Side-chain changes at the interface of a minibinder and a manganese transport regulator

The starting design is a 66-residue helical minibinder that rests its first two helices against the target, a manganese transport regulator from Eubacteriales. All structures and binding effects described here are computed, not measured.

Target sequence: MEDYLEMIYRICKEENYVRMNQLASNLNVRPSSSTKIVQKLNSIGLVNYEKYGLINLTEKGEKIGEFLYHRHMVIEKFLNIIGVEDSILKDTELMEHYVRPMVLKNIEQFIKFLDSNPGILQKYYEYLKNNNQQF

Starting design: DEEELLYEVVTEYFAILDFYDRLGGKKEAEEEEEEDLATFAKLLKAGDLEELLEFIKKAKEAVAAQ

A model of the two together, with the target as the first chain:
Amino acid sequence: MEDYLEMIYRICKEENYVRMNQLASNLNVRPSSSTKIVQKLNSIGLVNYEKYGLINLTEKGEKIGEFLYHRHMVIEKFLNIIGVEDSILKDTELMEHYVRPMVLKNIEQFIKFLDSNPGILQKYYEYLKNNNQQF
Amino acid sequence: DEEELLYEVVTEYFAILDFYDRLGGKKEAEEEEEEDLATFAKLLKAGDLEELLEFIKKAKEAVAAQ
């Protein structure tokens, strides 16, 4: 459910509308599977969808989708900072579903602190080098 | 803060829907999901955050009793 709403938000950011086959392709699922999920999102008022038509977000759907997208970006950046590289997308998607809003806010504040204090982050990377954490 | 509560309610309900999907194509599970979905949709449309929170609490208790 969350992955669908987040993907709809990402596409709508750029294109304003989503087609069912486009959504299914981006999620690597069959269109019949995505249709069922989109119909549920429509019934609870998070998306507008007419059969064979375009998908777009309701006001509530956009707010929720924005939170989901923001969560993904914050978690991805955090994982990048701590040294996750090759598996970063997979690890972000596995982790993000369990990060509550309060935890997310604290992670975001920590990232902002590091951005404002690059010397601290440099000391962390020196620590990793000295302890052979990165290989 | 009301938007954050709405986000939590909706994402908690998504987890409940995923639970019903994992139960697979049992007719009883599909009927329960349809009834829950209709109730949640009505509450969400009305914007009754207090009732949405109570709905989620009861739904989570029902899932935990499985």

On binder helix 1, F14 sits among target M1, E2, L5, L41 and L46, while Y7 lies against target F67, L68 and P101. Helix 2 gathers L37, F40, A41 and L44 around target I44. Acidic binder residues form salt bridges with target K40, K63, R100 and K105. Each trial alters the baseline, the best binder so far.

1. Changing L to Y at position 17 and L to A at position 44 is predicted to weaken binding greatly. In the baseline, L17 touches target M1, and L44 rests on target I44 and K60. The variant cannot be placed reliably, but alanine plausibly leaves a gap where leucine packs.

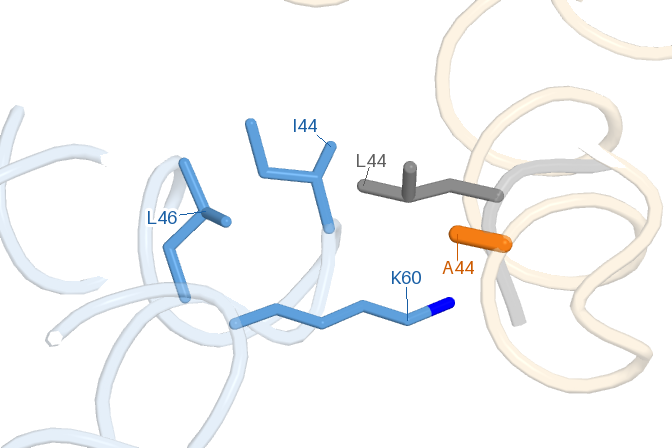
Binder position 44 changes from L (gray) to A (orange) beside target I44, L46 and K60 (blue). In every panel, a dashed line is a polar contact in that particular model; only those that persist from model to model count as bonds in the text.

2. If L to M at position 6 and L to D at position 44 are introduced, predicted binding falls sharply. Binder L6 only grazes target K60, so the likelier cause is the charge that aspartate brings near nonpolar target I44, though no dependable structure confirms this.

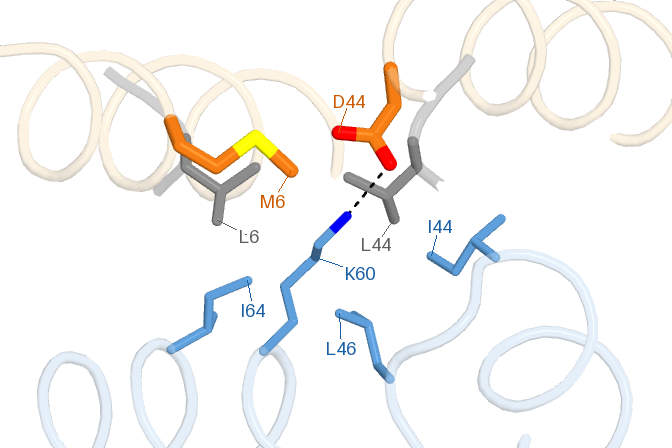
L to M at position 6 and L to D at position 44, with target I44, K60 and I64.

3. E to L at position 4 with L to W at position 17 makes little difference to predicted binding. Binder L4 gives up the salt bridge to target K105, keeps P101 and adds M102, while W17 reaches beyond target M1 to I37 and K40. Binder Y7 loses target L68 and its hydrogen bond to R71. Gains and losses may cancel, and neither change is kept.

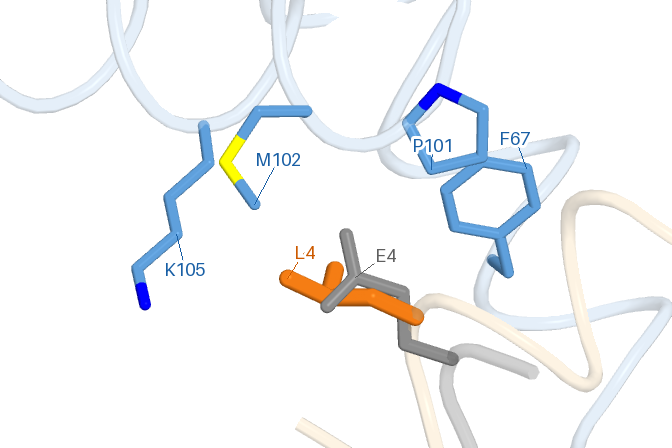
E to L at position 4, with target P101, M102 and K105.

4. The variant with E to P at position 4 and F to H at position 14 is computed to be highly detrimental. Its placement is uncertain. Proline cannot pair with target K105 and may disturb helix 1, while polar histidine probably suits target L5, L41 and L46 less well than phenylalanine.

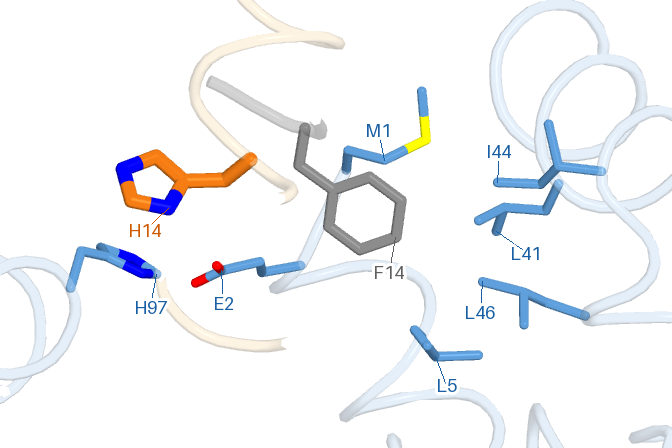
F to H at position 14, with target L5, L41 and L46.

5. A to L at position 41 and L to Q at position 44, compared with the baseline, produce much looser predicted binding. Both original residues touch target I44. No clear binding mode emerges, so poor packing by the polar glutamine is only one possible cause.

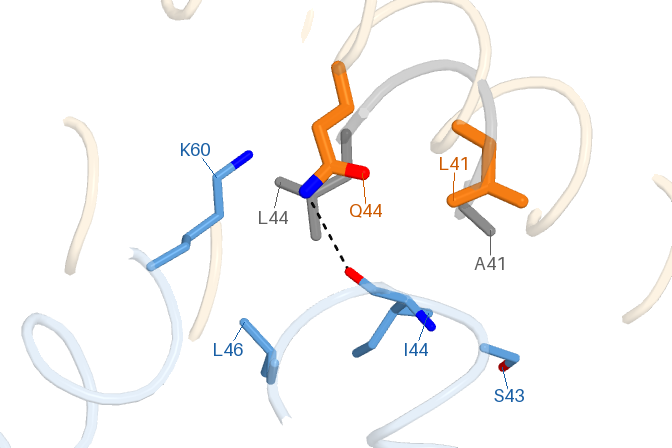
A to L at position 41 and L to Q at position 44, with target S43, I44 and K60.

6. Changing F to W at both positions 14 and 40 is expected to weaken binding severely. Binder F14 nestles against target L5, L41 and L46, and binder F40 against target I44. The larger rings may not fit, which could explain the lack of a credible complex.

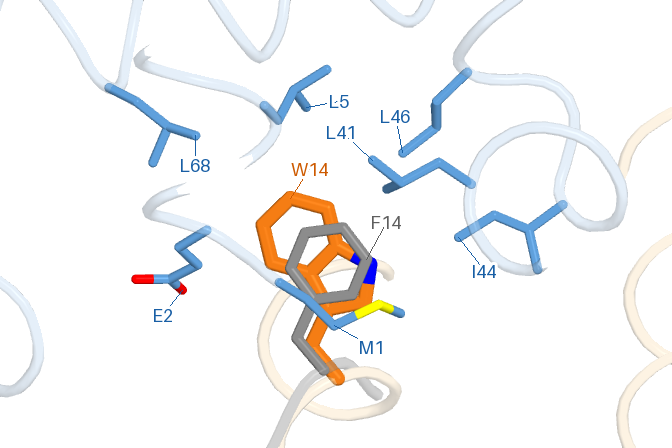
F to W at position 14, with target M1, L5, L41 and L46.

7. If F to Y at position 40 and A to M at position 41 are introduced, modelled binding becomes far weaker. Both sites face target I44, where an added hydroxyl or a longer nonpolar chain may sit poorly. The variant's structure is too uncertain to separate these explanations.

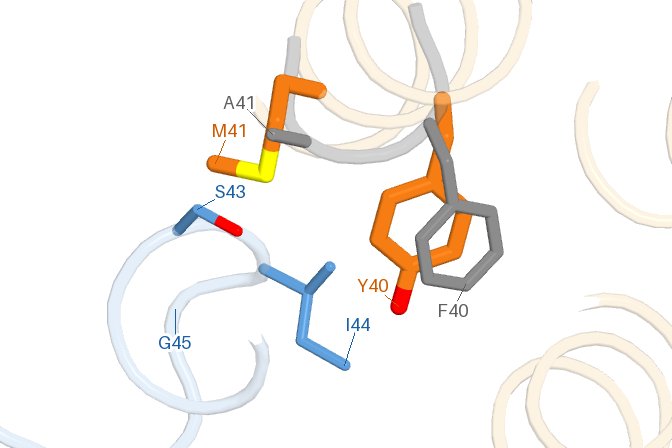
F to Y at position 40 and A to M at position 41, with target S43, I44 and G45.

8. L to V at position 6 with Y to I at position 7 makes predicted binding stronger, and both changes enter the baseline. Binder V6 has no lasting contact. Binder I7 keeps target F67 but loses tyrosine's packing on L68 and P101 and its hydrogen bond to R71, and binder L44 loses target I44. These losses do not explain the gain.

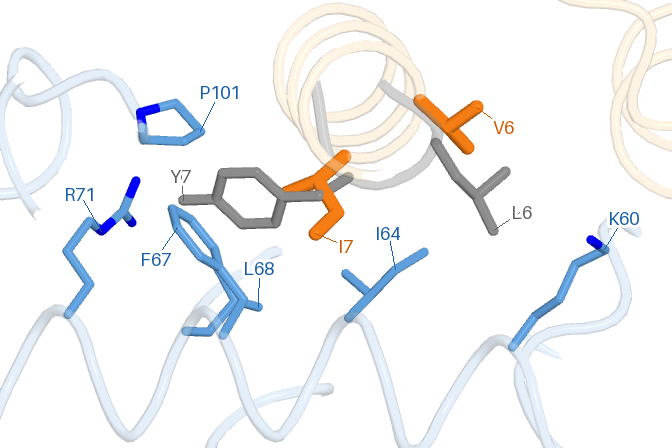
L to V at position 6 and Y to I at position 7, with target K60, F67 and R71.

9. The variant with E to Y at position 3 and A to I at position 41 is predicted to bind far worse. It finds no settled placement. Baseline E3 now only brushes target K63, so suspicion falls on branched isoleucine, which may crowd target I44.

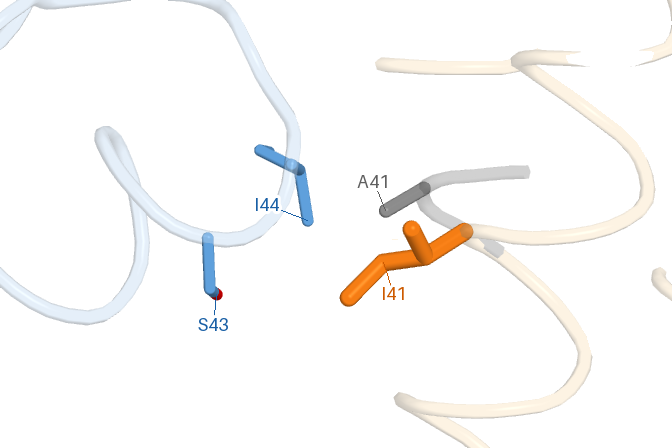
A to I at position 41, with target S43 and I44.

10. E to K at position 8 and A to M at position 41 give much looser modelled binding than the baseline. Binder E8 lies against target R100 and P101, so lysine may be repelled by the arginine. Methionine beside target I44 is again suspect, but the complex is too uncertain to tell.

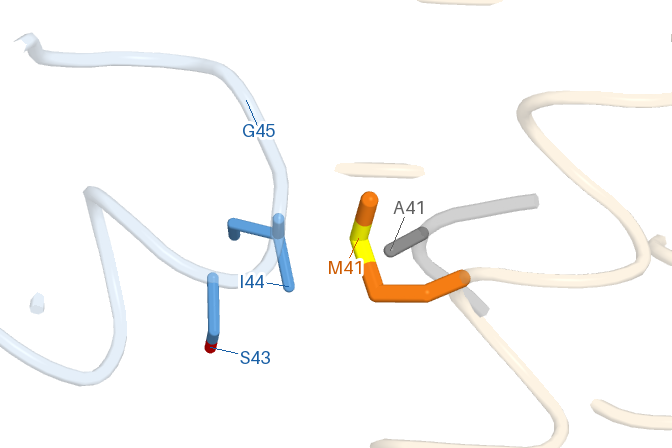
A to M at position 41, with target S43, I44 and G45.

11. Changing D to Y at position 18 and L to I at position 44 greatly weakens predicted binding. Baseline D18 hydrogen-bonds to the backbone of target M1, and L44 leans on target K60. Tyrosine may break that bond and isoleucine may alter the packing, although neither can be located with confidence.

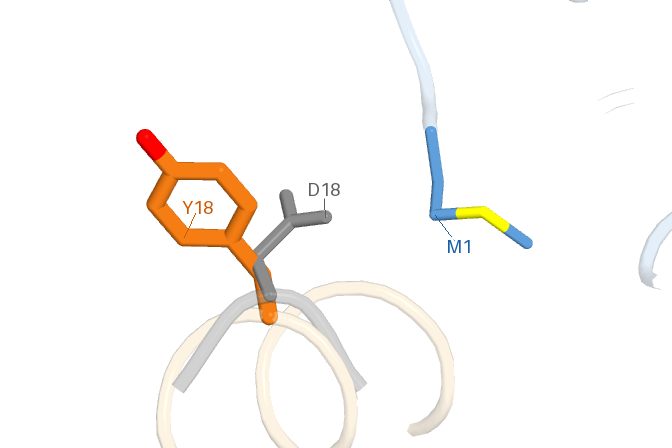
D to Y at position 18, laid onto the baseline pose beside target M1.

12. If A to R at position 41 and K to R at position 57 are introduced, predicted binding improves, and both are carried forward. Where alanine touches only target I44, R41 lies along target S43, I44 and G45 and hydrogen-bonds to the backbone of N42 and S43. Binder I7 also gains target I64, and binder L37 gains target S43. Position 57, on helix 3, stays out of steady contact, so the benefit probably comes from R41 bonding to carbonyls at the end of a target helix.

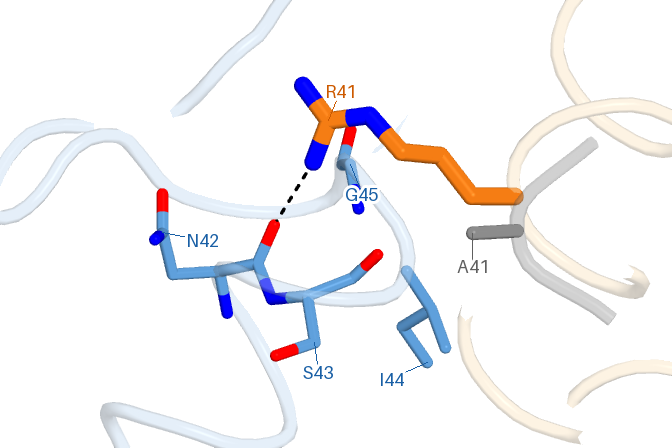
A to R at position 41, with target N42, S43, I44 and G45.

13. E to I at position 33 with R to Y at position 41 makes computed binding far weaker. No reliable complex results. Isoleucine cannot keep the salt bridge from binder E33 to target K40, and tyrosine is unlikely to reproduce arginine's bonds to the target backbone.

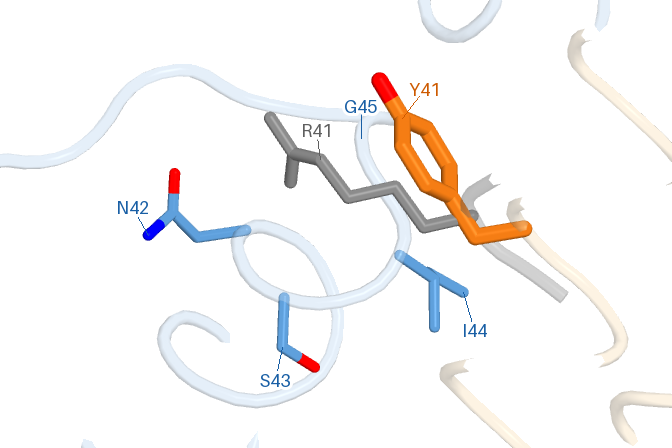
R to Y at position 41, with target N42, S43, I44 and G45.

14. The variant with F to M at position 14 and L to A at position 44 is modelled as strongly detrimental. It gives up the ring that contacts target M1, E2, L5, L41, I44 and L46, and shortens the side chain against target K60. Either loss could account for its poorly defined placement.

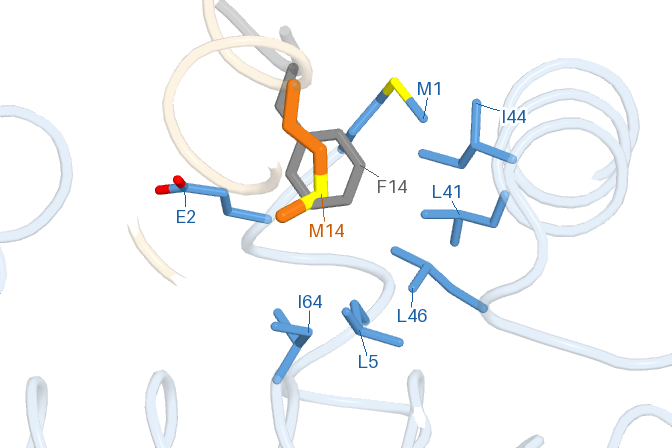
F to M at position 14, with target L5, L41, I44 and L46.

15. E to R at position 4 and R to L at position 41, set against the baseline, produce far looser predicted binding. The bound arrangement is unclear. Plausibly, R4 turns attraction to target K105 into repulsion, while leucine's side chain cannot hydrogen-bond to target N42 and S43.

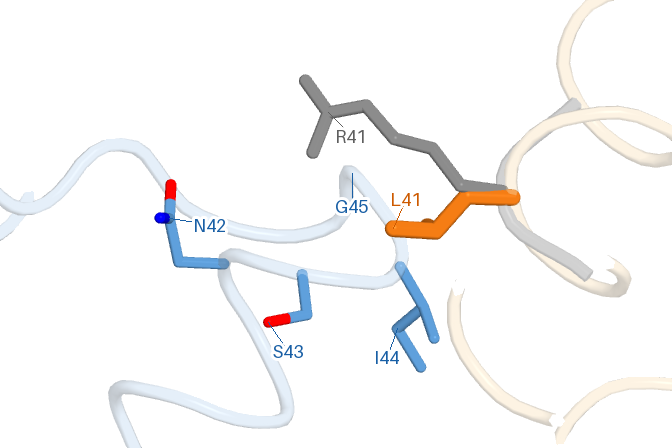
R to L at position 41, laid onto the baseline pose beside target N42, S43, I44 and G45.

16. Changing I to L at position 7 and L to Q at position 44 is predicted to weaken binding drastically. Baseline I7 meets target I64 and F67, and L44 meets target K60. No trustworthy structure emerges, but glutamine, shared with trial 5, is the less conservative change and the likelier cause.

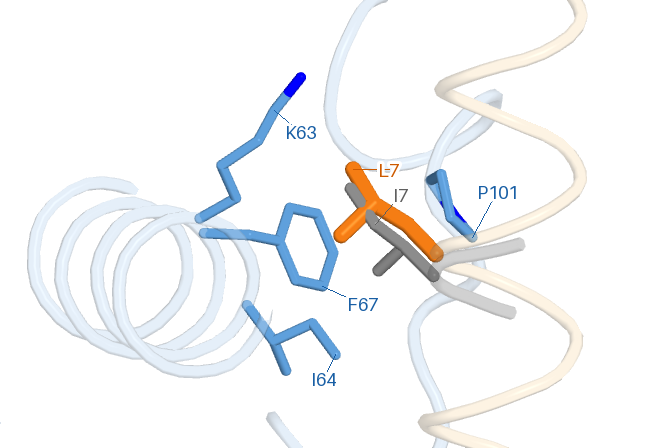
I to L at position 7, with target I64, F67 and P101.

17. If E to T at position 8 and F to E at position 40 are introduced, expected binding drops steeply. Threonine forfeits the salt bridge to target R100, and glutamate replaces the ring on target I44 with a charge. Both may contribute to the absence of a well-defined complex.

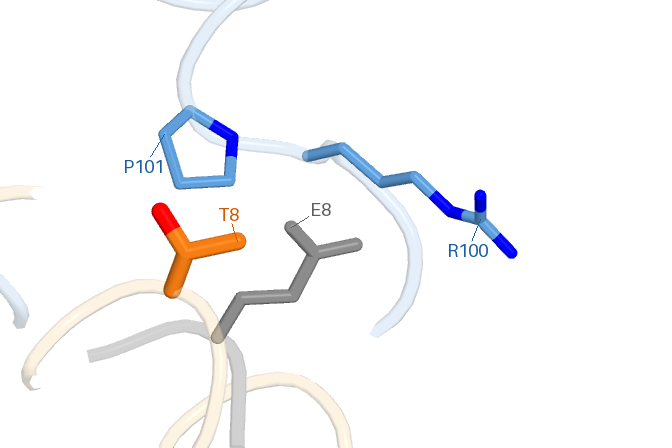
E to T at position 8, with target R100 and P101.

18. T to L at position 11 with L to M at position 37 makes predicted binding stronger, and the pair joins the baseline. Binder L11 keeps target E2 and adds F67 and L68, while M37 keeps target S43 and I44 and adds K40. Binder Y13 gains target I44, although D18 loses its hydrogen bond to target M1. Broader nonpolar packing plausibly explains the gain, but neither change is tested alone.

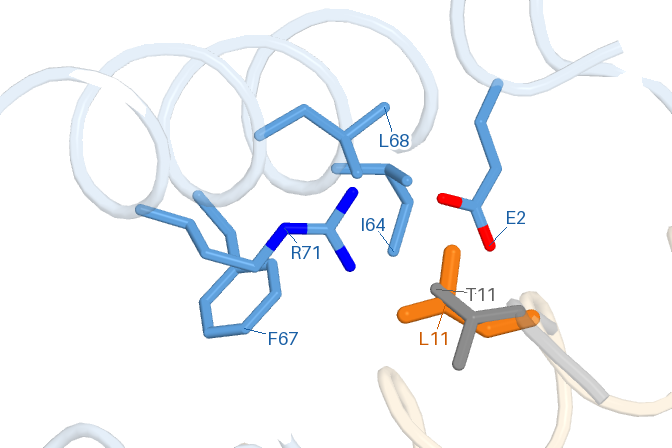
T to L at position 11, with target E2, F67 and L68.

19. The variant with E to M at position 4 and E to D at position 30 is predicted to bind about as well as the baseline, and is not kept. Binder M4 retains target P101 but loses M102 and the K105 salt bridge, while position 30 makes no persistent contact either way. As in trial 3, that bridge appears dispensable.

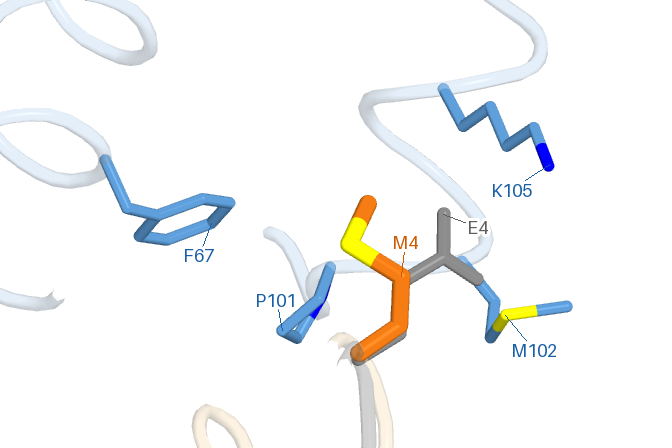
E to M at position 4, with target P101, M102 and K105.

The best design overall comes from trial 18 and is predicted to bind far better than the start, with a confidently modelled interface. It carries V6, I7, L11, M37, R41 and R57.

Final design: DEEELVIEVVLEYFAILDFYDRLGGKKEAEEEEEEDMATFRKLLKAGDLEELLEFIRKAKEAVAAQ

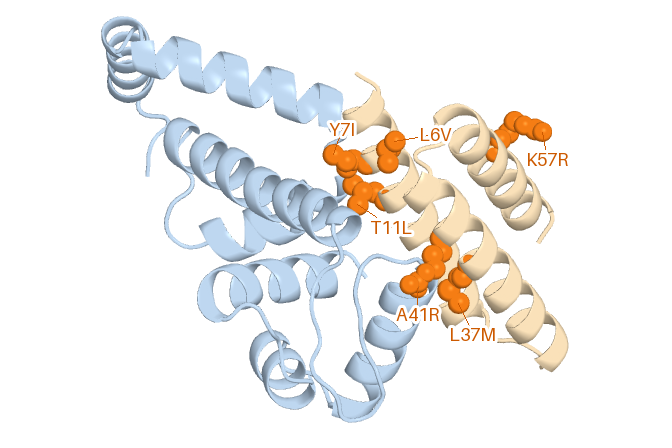
The final complex, with the target pale blue, the binder pale orange and side chains that differ from the start as orange spheres.

The predictions favor a closely fitted nonpolar core with polar contacts at its edge, although paired changes make each position's role an inference. On binder helix 1, they favor phenylalanine at 14 against target L5, L41 and L46, with aliphatic I7 and L11 covering target I64, F67 and L68. On helix 2, they favor M37 and F40 on target I44, leucine at 44 against target K60, and arginine at 41 reaching the target backbone at N42. Acidic side chains at binder positions 8 and 33, facing target R100 and K40, seem worth keeping, whereas position 4 appears to accept leucine or methionine. The predictions argue against replacing binder F14, F40 or L44, even with similar residues, against large nonpolar or aromatic side chains at 41, and against positive charges opposite target R100 and K105.